Engineer: How does a nanobody grip a helical surface where greasy side chains lie among polar and charged ones? It has to cover the former without leaving the latter short of partners.

The target is a DUF3303 domain-containing protein: MQFIVIEDFTGCDRKEIYRRFRDRGRLKPDELVVHHSWIAADMSRCFLLVEADDVTLLQRWVIEWADLVEFEIVPVATNKDMTEALSGHL

The starting nanobody is: EVQLVESGGGLVQPGGSLTLSCAASGFTISDSALAWYRQAPGKKRELVAFISSNGTPDYMDSVKGRFTISRDNAKNSVYLQMNSLRAEDTAVYYCAAVSQKTFKLSWGQGTLVTVSS

Structure prediction before any mutation:
Amino acid sequence: MQFIVIEDFTGCDRKEIYRRFRDRGRLKPDELVVHHSWIAADMSRCFLLVEADDVTLLQRWVIEWADLVEFEIVPVATNKDMTEALSGHL
Amino acid sequence: EVQLVESGGGLVQPGGSLTLSCAASGFTISDSALAWYRQAPGKKRELVAFISSNGTPDYMDSVKGRFTISRDNAKNSVYLQMNSLRAEDTAVYYCAAVSQKTFKLSWGQGTLVTVSS
């Protein structure tokens, strides 16, 4: 299952976010796949397309960062995948 | 309103045991991940233990085998069993919850654990 993850740094302690990332990396479960990531041009937000078979992988990742970062997470499907789900398989 | 209230902190000797409890109100924990963080004097807050909404636990390396996180959805509560306590476990312990609806963190007020002879 795919998700759009928005990390919002507005009003956050960006120095502490940088230090944790520098010292410990992204702190995501290995099973949580990041397909793409974009940073807003003003650097206020990061947008990620991620894939996880289990929503608890997202819970694990959020727990590592939610003391410093605001998250918005939206489950998504491609238009192709949605069309195939509606096809009426037997 | 959303509240998390920790209890069970206190003074304990090295090698001793303590059970922390965290009661949630204003929401049900059934689809939340729950965590315990701690902050020792002069140190940064650190994640100690995590339990997913499905009941899968994880621990920081220094507490593995000594601490056990558990959840009781019927009592809307999360627990931390702390065994073989050491002086370096002295900290304020905070309960936290992350809903899979909002993915926002809710914090408790903290409970003090002091490990001293």

Analyst: All structures and binding effects here are computed predictions, not laboratory measurements. Numbering runs sequentially along each chain, with no antibody scheme. At the start, all three CDR loops and some framework residues gather around the target's helix from V55 to W65, especially its Q59 and I63.

Engineer: Do A33→V in CDR1, with S52→T and S53→D in CDR2, strengthen or weaken the complex?

Analyst: They are predicted to do neither, so the start remains the parent sequence. V33 adds contact with the target's I63, and the binder's Q100 gains a hydrogen bond to target Q59. However, position 53 loses its hydrogen bonds to Q59, T52 leaves target T56, and the binder's D58 loses its salt bridge to target R60. Gains and losses may cancel.

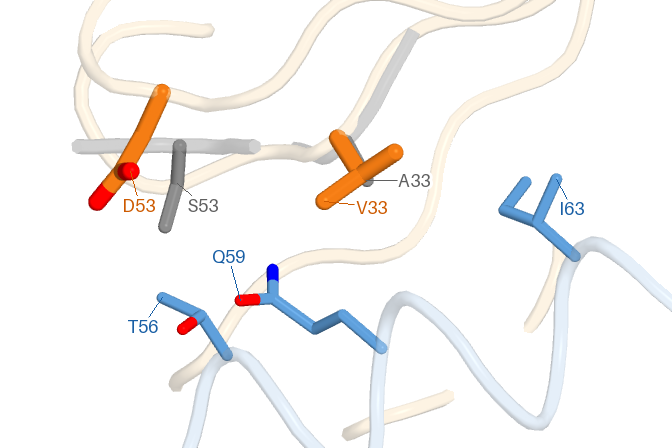
A33→V and S53→D near target T56, Q59 and I63, with old side chains gray, new ones orange and target residues blue. In every panel, a dashed line is a polar contact in that particular model; some don't hold up in repeat predictions, and the text doesn't count them.

Engineer: Would A33→V with L105→V in CDR3 count as affinity maturation?

Analyst: Yes, predicted affinity rises greatly, and this mutant becomes the parent sequence. V33 again reaches target I63, while the shorter V105 still rests against target A66. Framework Y37 gains contact with A66 and a hydrogen bond to target D67, although the salt bridge to R60 goes. Trimming position 105 may let Y37 settle closer, but neither mutation is tested alone.

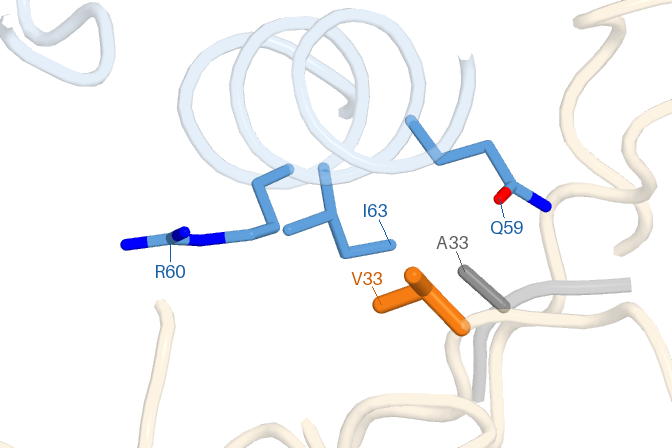
A33→V beside target Q59, R60 and I63.

Engineer: Does the mutant with F50→L in CDR2 and V105→L bind less well than the parent sequence?

Analyst: Yes, far less well in the prediction, so both are dropped. F50 lies against target R60 and I63, and V105 against A66, but the mutant cannot be placed reliably. Losing the broad aromatic face, restoring bulk at 105, or both could be responsible.

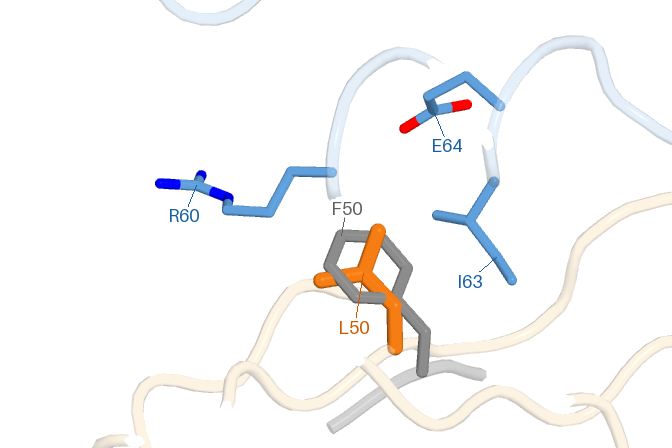
F50→L beside target R60, I63 and E64.

Engineer: Could S32→G in CDR1, D58→K in CDR2 and Q100→R in CDR3 weaken the interaction?

Analyst: Unlikely; they are expected to strengthen it, and all three join the parent sequence. The binder's D58 has no steady partner, whereas K58 forms a salt bridge with target E64, which F50 now also touches. R100 keeps target V55 but gives up a hydrogen bond to Q59, and position 32 only grazes Q59 either way. The new charge pair is a plausible cause, though it is not isolated.

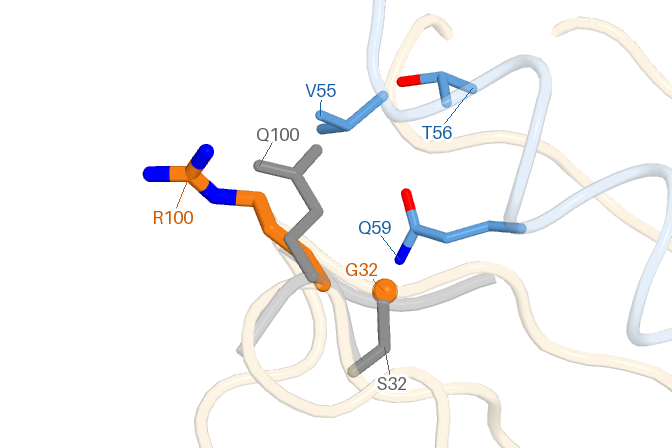
Q100→R and S32→G near target V55, T56 and Q59.

Engineer: Do V98→L and F103→I, both in CDR3, strengthen or weaken the complex?

Analyst: They weaken the modelled complex severely, and the parent sequence stands. V98 nestles against target Q59, V62 and I63, while F103 spans target V55, L58, Q59 and I73. No trustworthy binding arrangement emerges for the mutant. Both replacements are hydrophobic, which suggests that shape matters here as well.

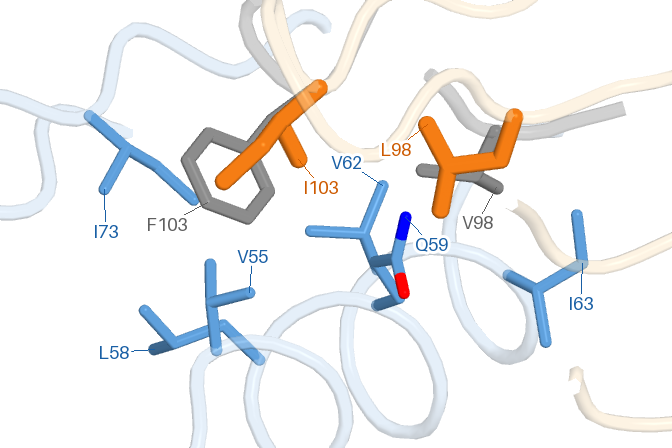
F103→I and V98→L among target V55, L58, Q59, V62, I63 and I73.

Engineer: Would V33→I with V98→I mature affinity?

Analyst: No, predicted affinity erodes sharply, and neither is kept. Each isoleucine touches the same target residues as the valine it replaces. Elsewhere, the binder's D31 loses its backbone hydrogen bond to target Q59, and Y37 loses its hold on target A66. One extra carbon at each site may prop the surfaces apart.

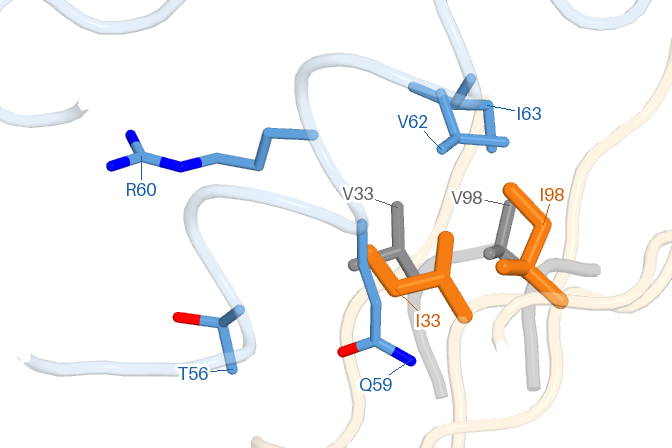
V98→I and V33→I near target Q59, V62 and I63.

Engineer: Does the mutant with S52→T, plus S99→P and V105→I in CDR3, bind less well?

Analyst: Yes, computed binding is much poorer, so the parent sequence stays. T52 makes fuller contact with target T56 and R60, but P99 loses a faint touch on target Q59. I105 keeps target A66, yet Y37 loses A66 and its hydrogen bond to D67. Bulk at 105 may displace Y37, or proline may distort the loop.

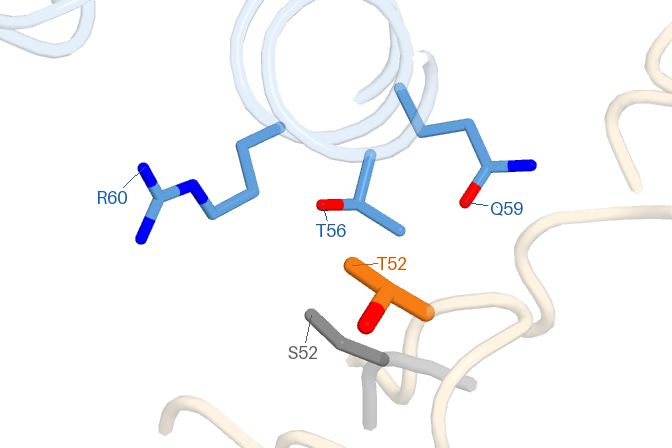
S52→T beside target T56, Q59 and R60.

Engineer: Could V33→A, K58→D and F103→L weaken the interaction?

Analyst: Yes, a large weakening is predicted, and none is retained. A33 no longer reaches target I63, and D58 pairs with target R60 in place of E64. L103 keeps the ring's neighbours but offers them less surface. The binder's D31 and Y37 also lose hydrogen bonds, so the cost cannot be assigned to one mutation.

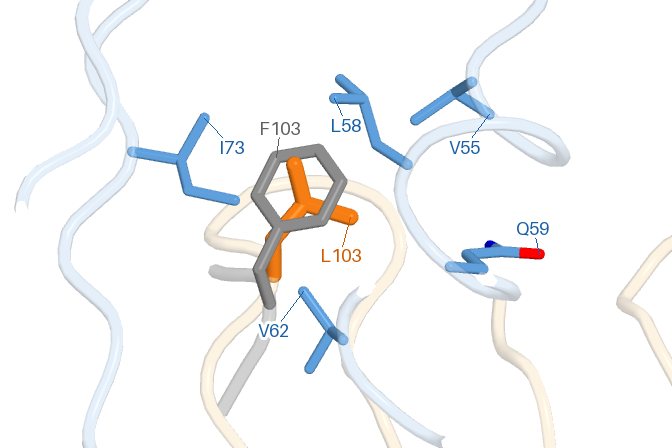
F103→L among target V55, L58, Q59, V62 and I73.

Engineer: Do D31→S in CDR1 and A96→F in CDR3 strengthen or weaken the complex?

Analyst: They weaken it greatly in the prediction and are discarded. D31 bonds to target Q59 through the backbone, and A96 just brushes target I63; the mutant has no dependable placement. Serine could make the same backbone bond, so crowding by the large ring seems the likelier cause.

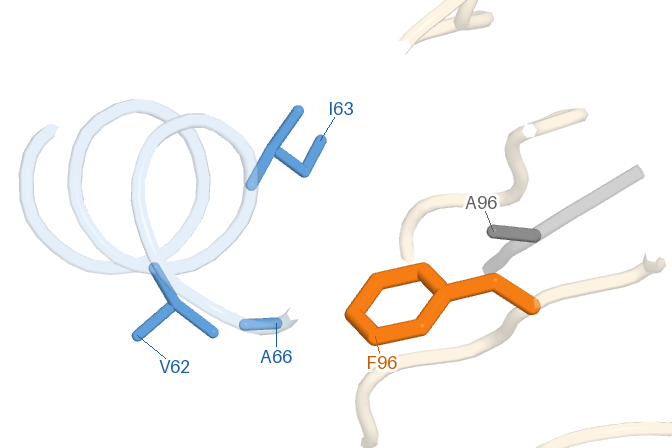
A96→F beside target V62, I63 and A66.

Engineer: Would S52→E with S99→Q be an affinity-maturing change?

Analyst: No, expected affinity falls steeply, and the parent sequence holds. E52 turns a marginal contact into a salt bridge with target R60, while position 99 still hardly meets Q59. Meanwhile the binder's K58 and F50 both lose target E64. The new charge pair may come at the expense of a more useful one.

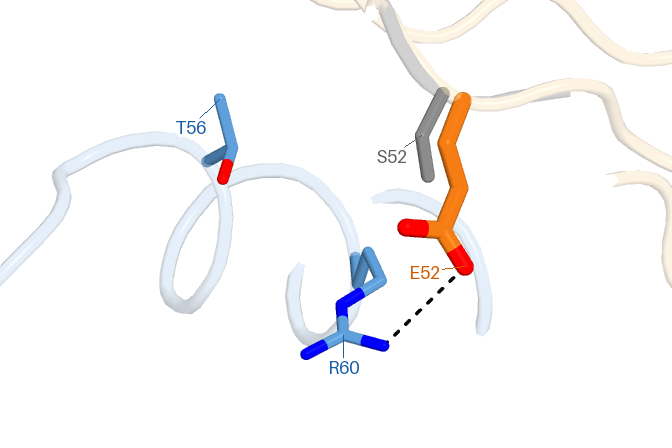
S52→E beside target T56 and R60.

Engineer: Does the mutant with D31→Y and V33→L bind less well than the parent sequence?

Analyst: No, it is predicted to bind about as well, though it is not adopted. Y31 preserves the backbone bond to target Q59, and L33 adds target R60 to Q59 and I63. The binder's K104 gains a hydrogen bond to the backbone of target F71, perhaps offsetting the loss of Y37's bond to A66 and F50's contact with E64.

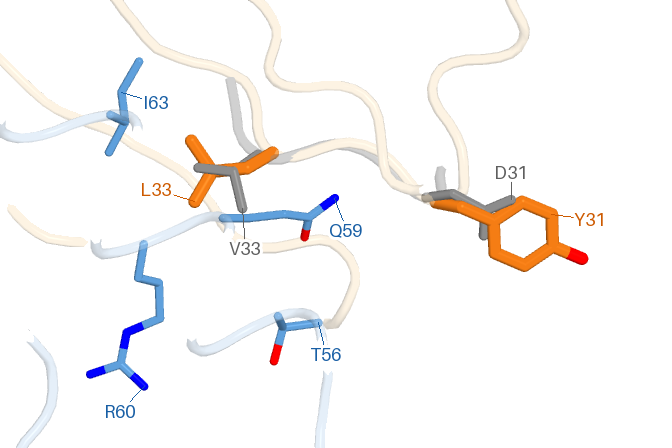
V33→L and D31→Y near target T56, Q59, R60 and I63.

Engineer: Could S53→L, V98→Y and F103→V weaken the interaction?

Analyst: Yes, the predicted loss is large, and all are dropped. S53 only skims target T56, whereas V98 and F103 cover the hydrophobic patch around target Q59. With no credible docking for the mutant, the cause is uncertain, but tyrosine may overfill one site while valine underfills the other.

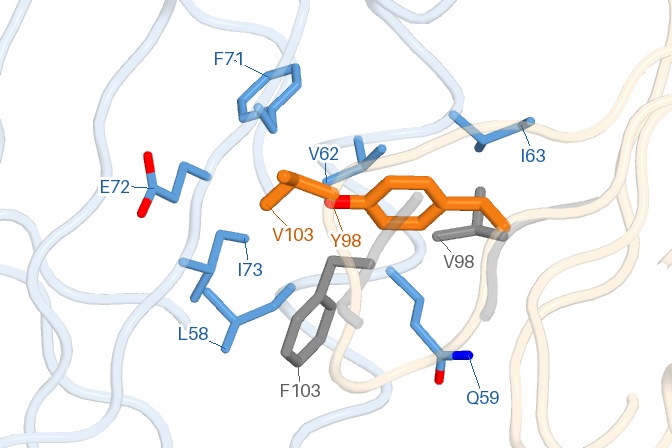
F103→V and V98→Y, laid onto the parent sequence's pose, near target L58, Q59, V62, I63 and I73.

Engineer: Do R100→I and F103→L strengthen or weaken the complex?

Analyst: They weaken the computed complex markedly, so neither stays. I100 keeps target V55 and adds Q59, while L103 loses Q59 and Y37 loses its hydrogen bond to target A66. Leucine at 103 again accompanies a large loss, which points toward the ring without proving it.

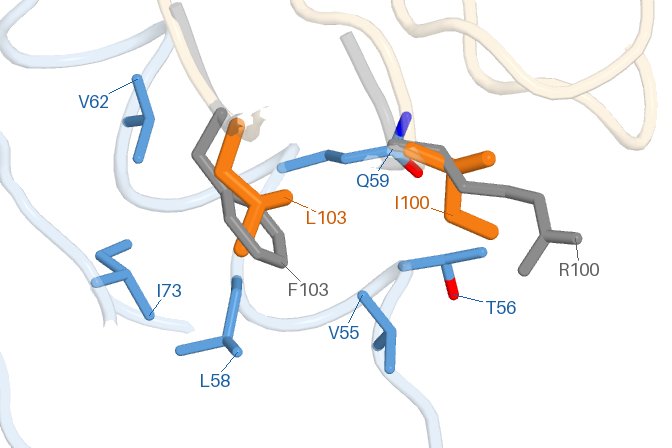
F103→L and R100→I near target V55, L58, Q59 and I73.

Engineer: Would A96→T with F103→Y mature affinity?

Analyst: No, modelled affinity drops heavily, leaving the parent sequence unchanged. T96 presses more fully on target I63, and Y103 keeps target L58, Q59 and I73 but loses V55. Both mutations bring a hydroxyl toward hydrophobic surface, where shedding water and finding room may be costly.

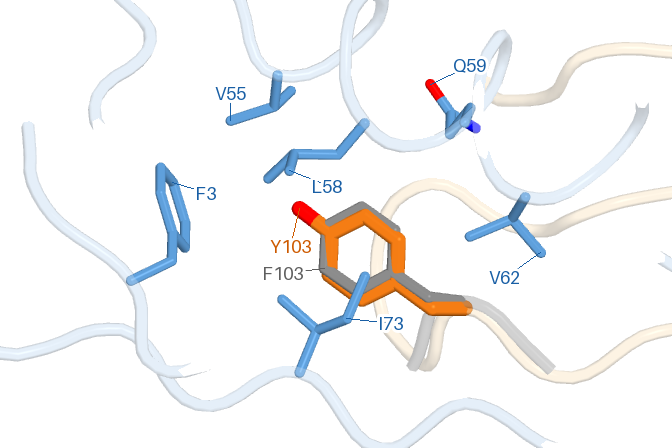
F103→Y among target F3, V55, L58, Q59, V62 and I73.

Engineer: Does the mutant with F50→W, plus K104→F in CDR3, bind less well?

Analyst: Yes, far less well by prediction, and it is set aside. W50 keeps target R60 and I63 and hydrogen-bonds to E64, while F104 loses a slight touch on target F71. Framework K44 gains a salt bridge to target D13, but K58 now sits near target R24. That repulsion, or the larger ring, may outweigh the gains.

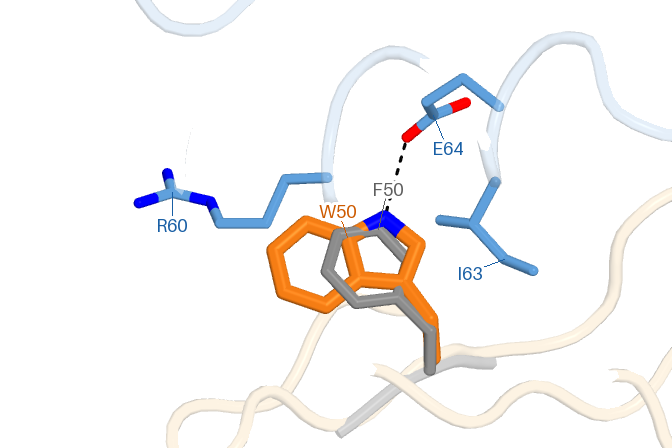
F50→W beside target R60, I63 and E64.

Engineer: Could R100→E and K104→R weaken the interaction?

Analyst: Yes, they are expected to weaken it, so the parent sequence remains. E100 still lies on target V55, and position 104 trades a glancing contact with target F71 for one with E70. D31's bond to target Q59 and F50's contact with target E64 disappear. The contacts at the mutated sites do not explain the decline.

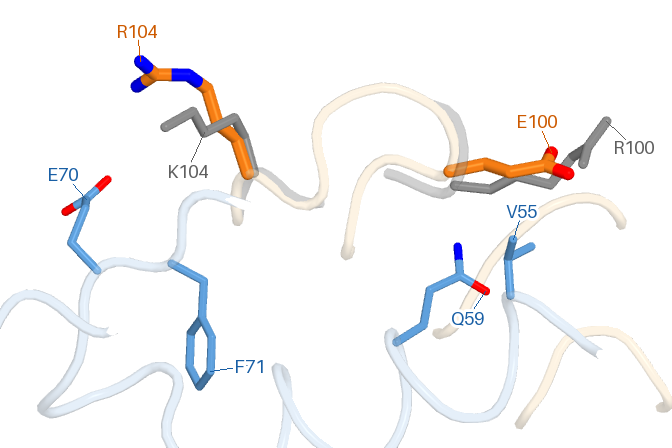
R100→E and K104→R near target V55, Q59, E70 and F71.

Engineer: Do G32→H, S52→T and V105→Y strengthen or weaken the complex?

Analyst: They are predicted to weaken it greatly, and none is carried forward. G32 and S52 scarcely reach the target, while V105 sits against its A66; the mutant yields no reliable complex. Large rings replacing small residues at 32 and 105 may obstruct close approach.

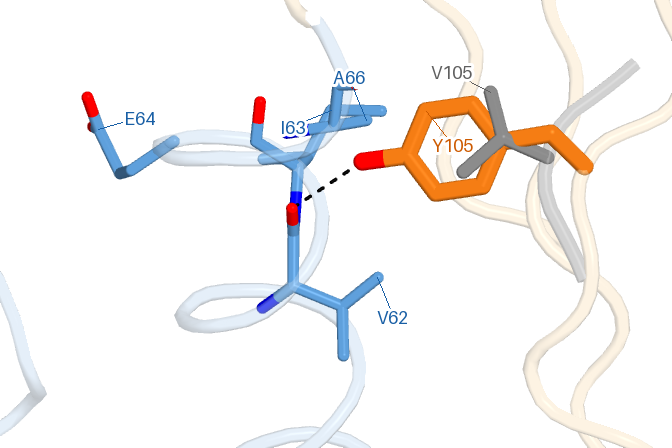
V105→Y beside target V62, I63, E64 and A66.

Engineer: Which design comes out best overall?

Analyst: The one carrying S32→G, A33→V, D58→K, Q100→R and L105→V, which is predicted to bind far better than the start, with a confidently modelled interface.

Its sequence is: EVQLVESGGGLVQPGGSLTLSCAASGFTISDGVLAWYRQAPGKKRELVAFISSNGTPKYMDSVKGRFTISRDNAKNSVYLQMNSLRAEDTAVYYCAAVSRKTFKVSWGQGTLVTVSS

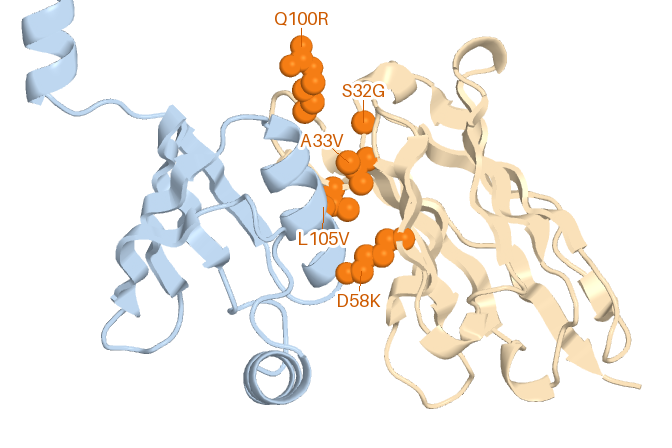
The whole final complex, with the target pale blue, the binder pale orange and side chains that differ from the start as orange spheres.

Engineer: What does this target want from a binder?

Analyst: The predictions favor closely fitted hydrophobic side chains around the target's Q59 and I63: valine at binder positions 33 and 98, and phenylalanine at 50 and 103, the latter also covering target V55, L58 and I73. Leucine at 33 appears tolerable. They favor a compact valine at 105, with framework Y37 reaching target I63, A66 and D67. The polar groups find partners through backbone hydrogen bonds from binder positions 31 and 98 to target Q59, and a lysine at 58 facing target E64.

They disfavor mutants that enlarge binder positions 96, 98 or 105, replace either phenylalanine, or lose the salt bridge to E64. Because every mutant combines mutations, these preferences are inferences. Together they suggest that a new contact is worth little if it disturbs the existing fit.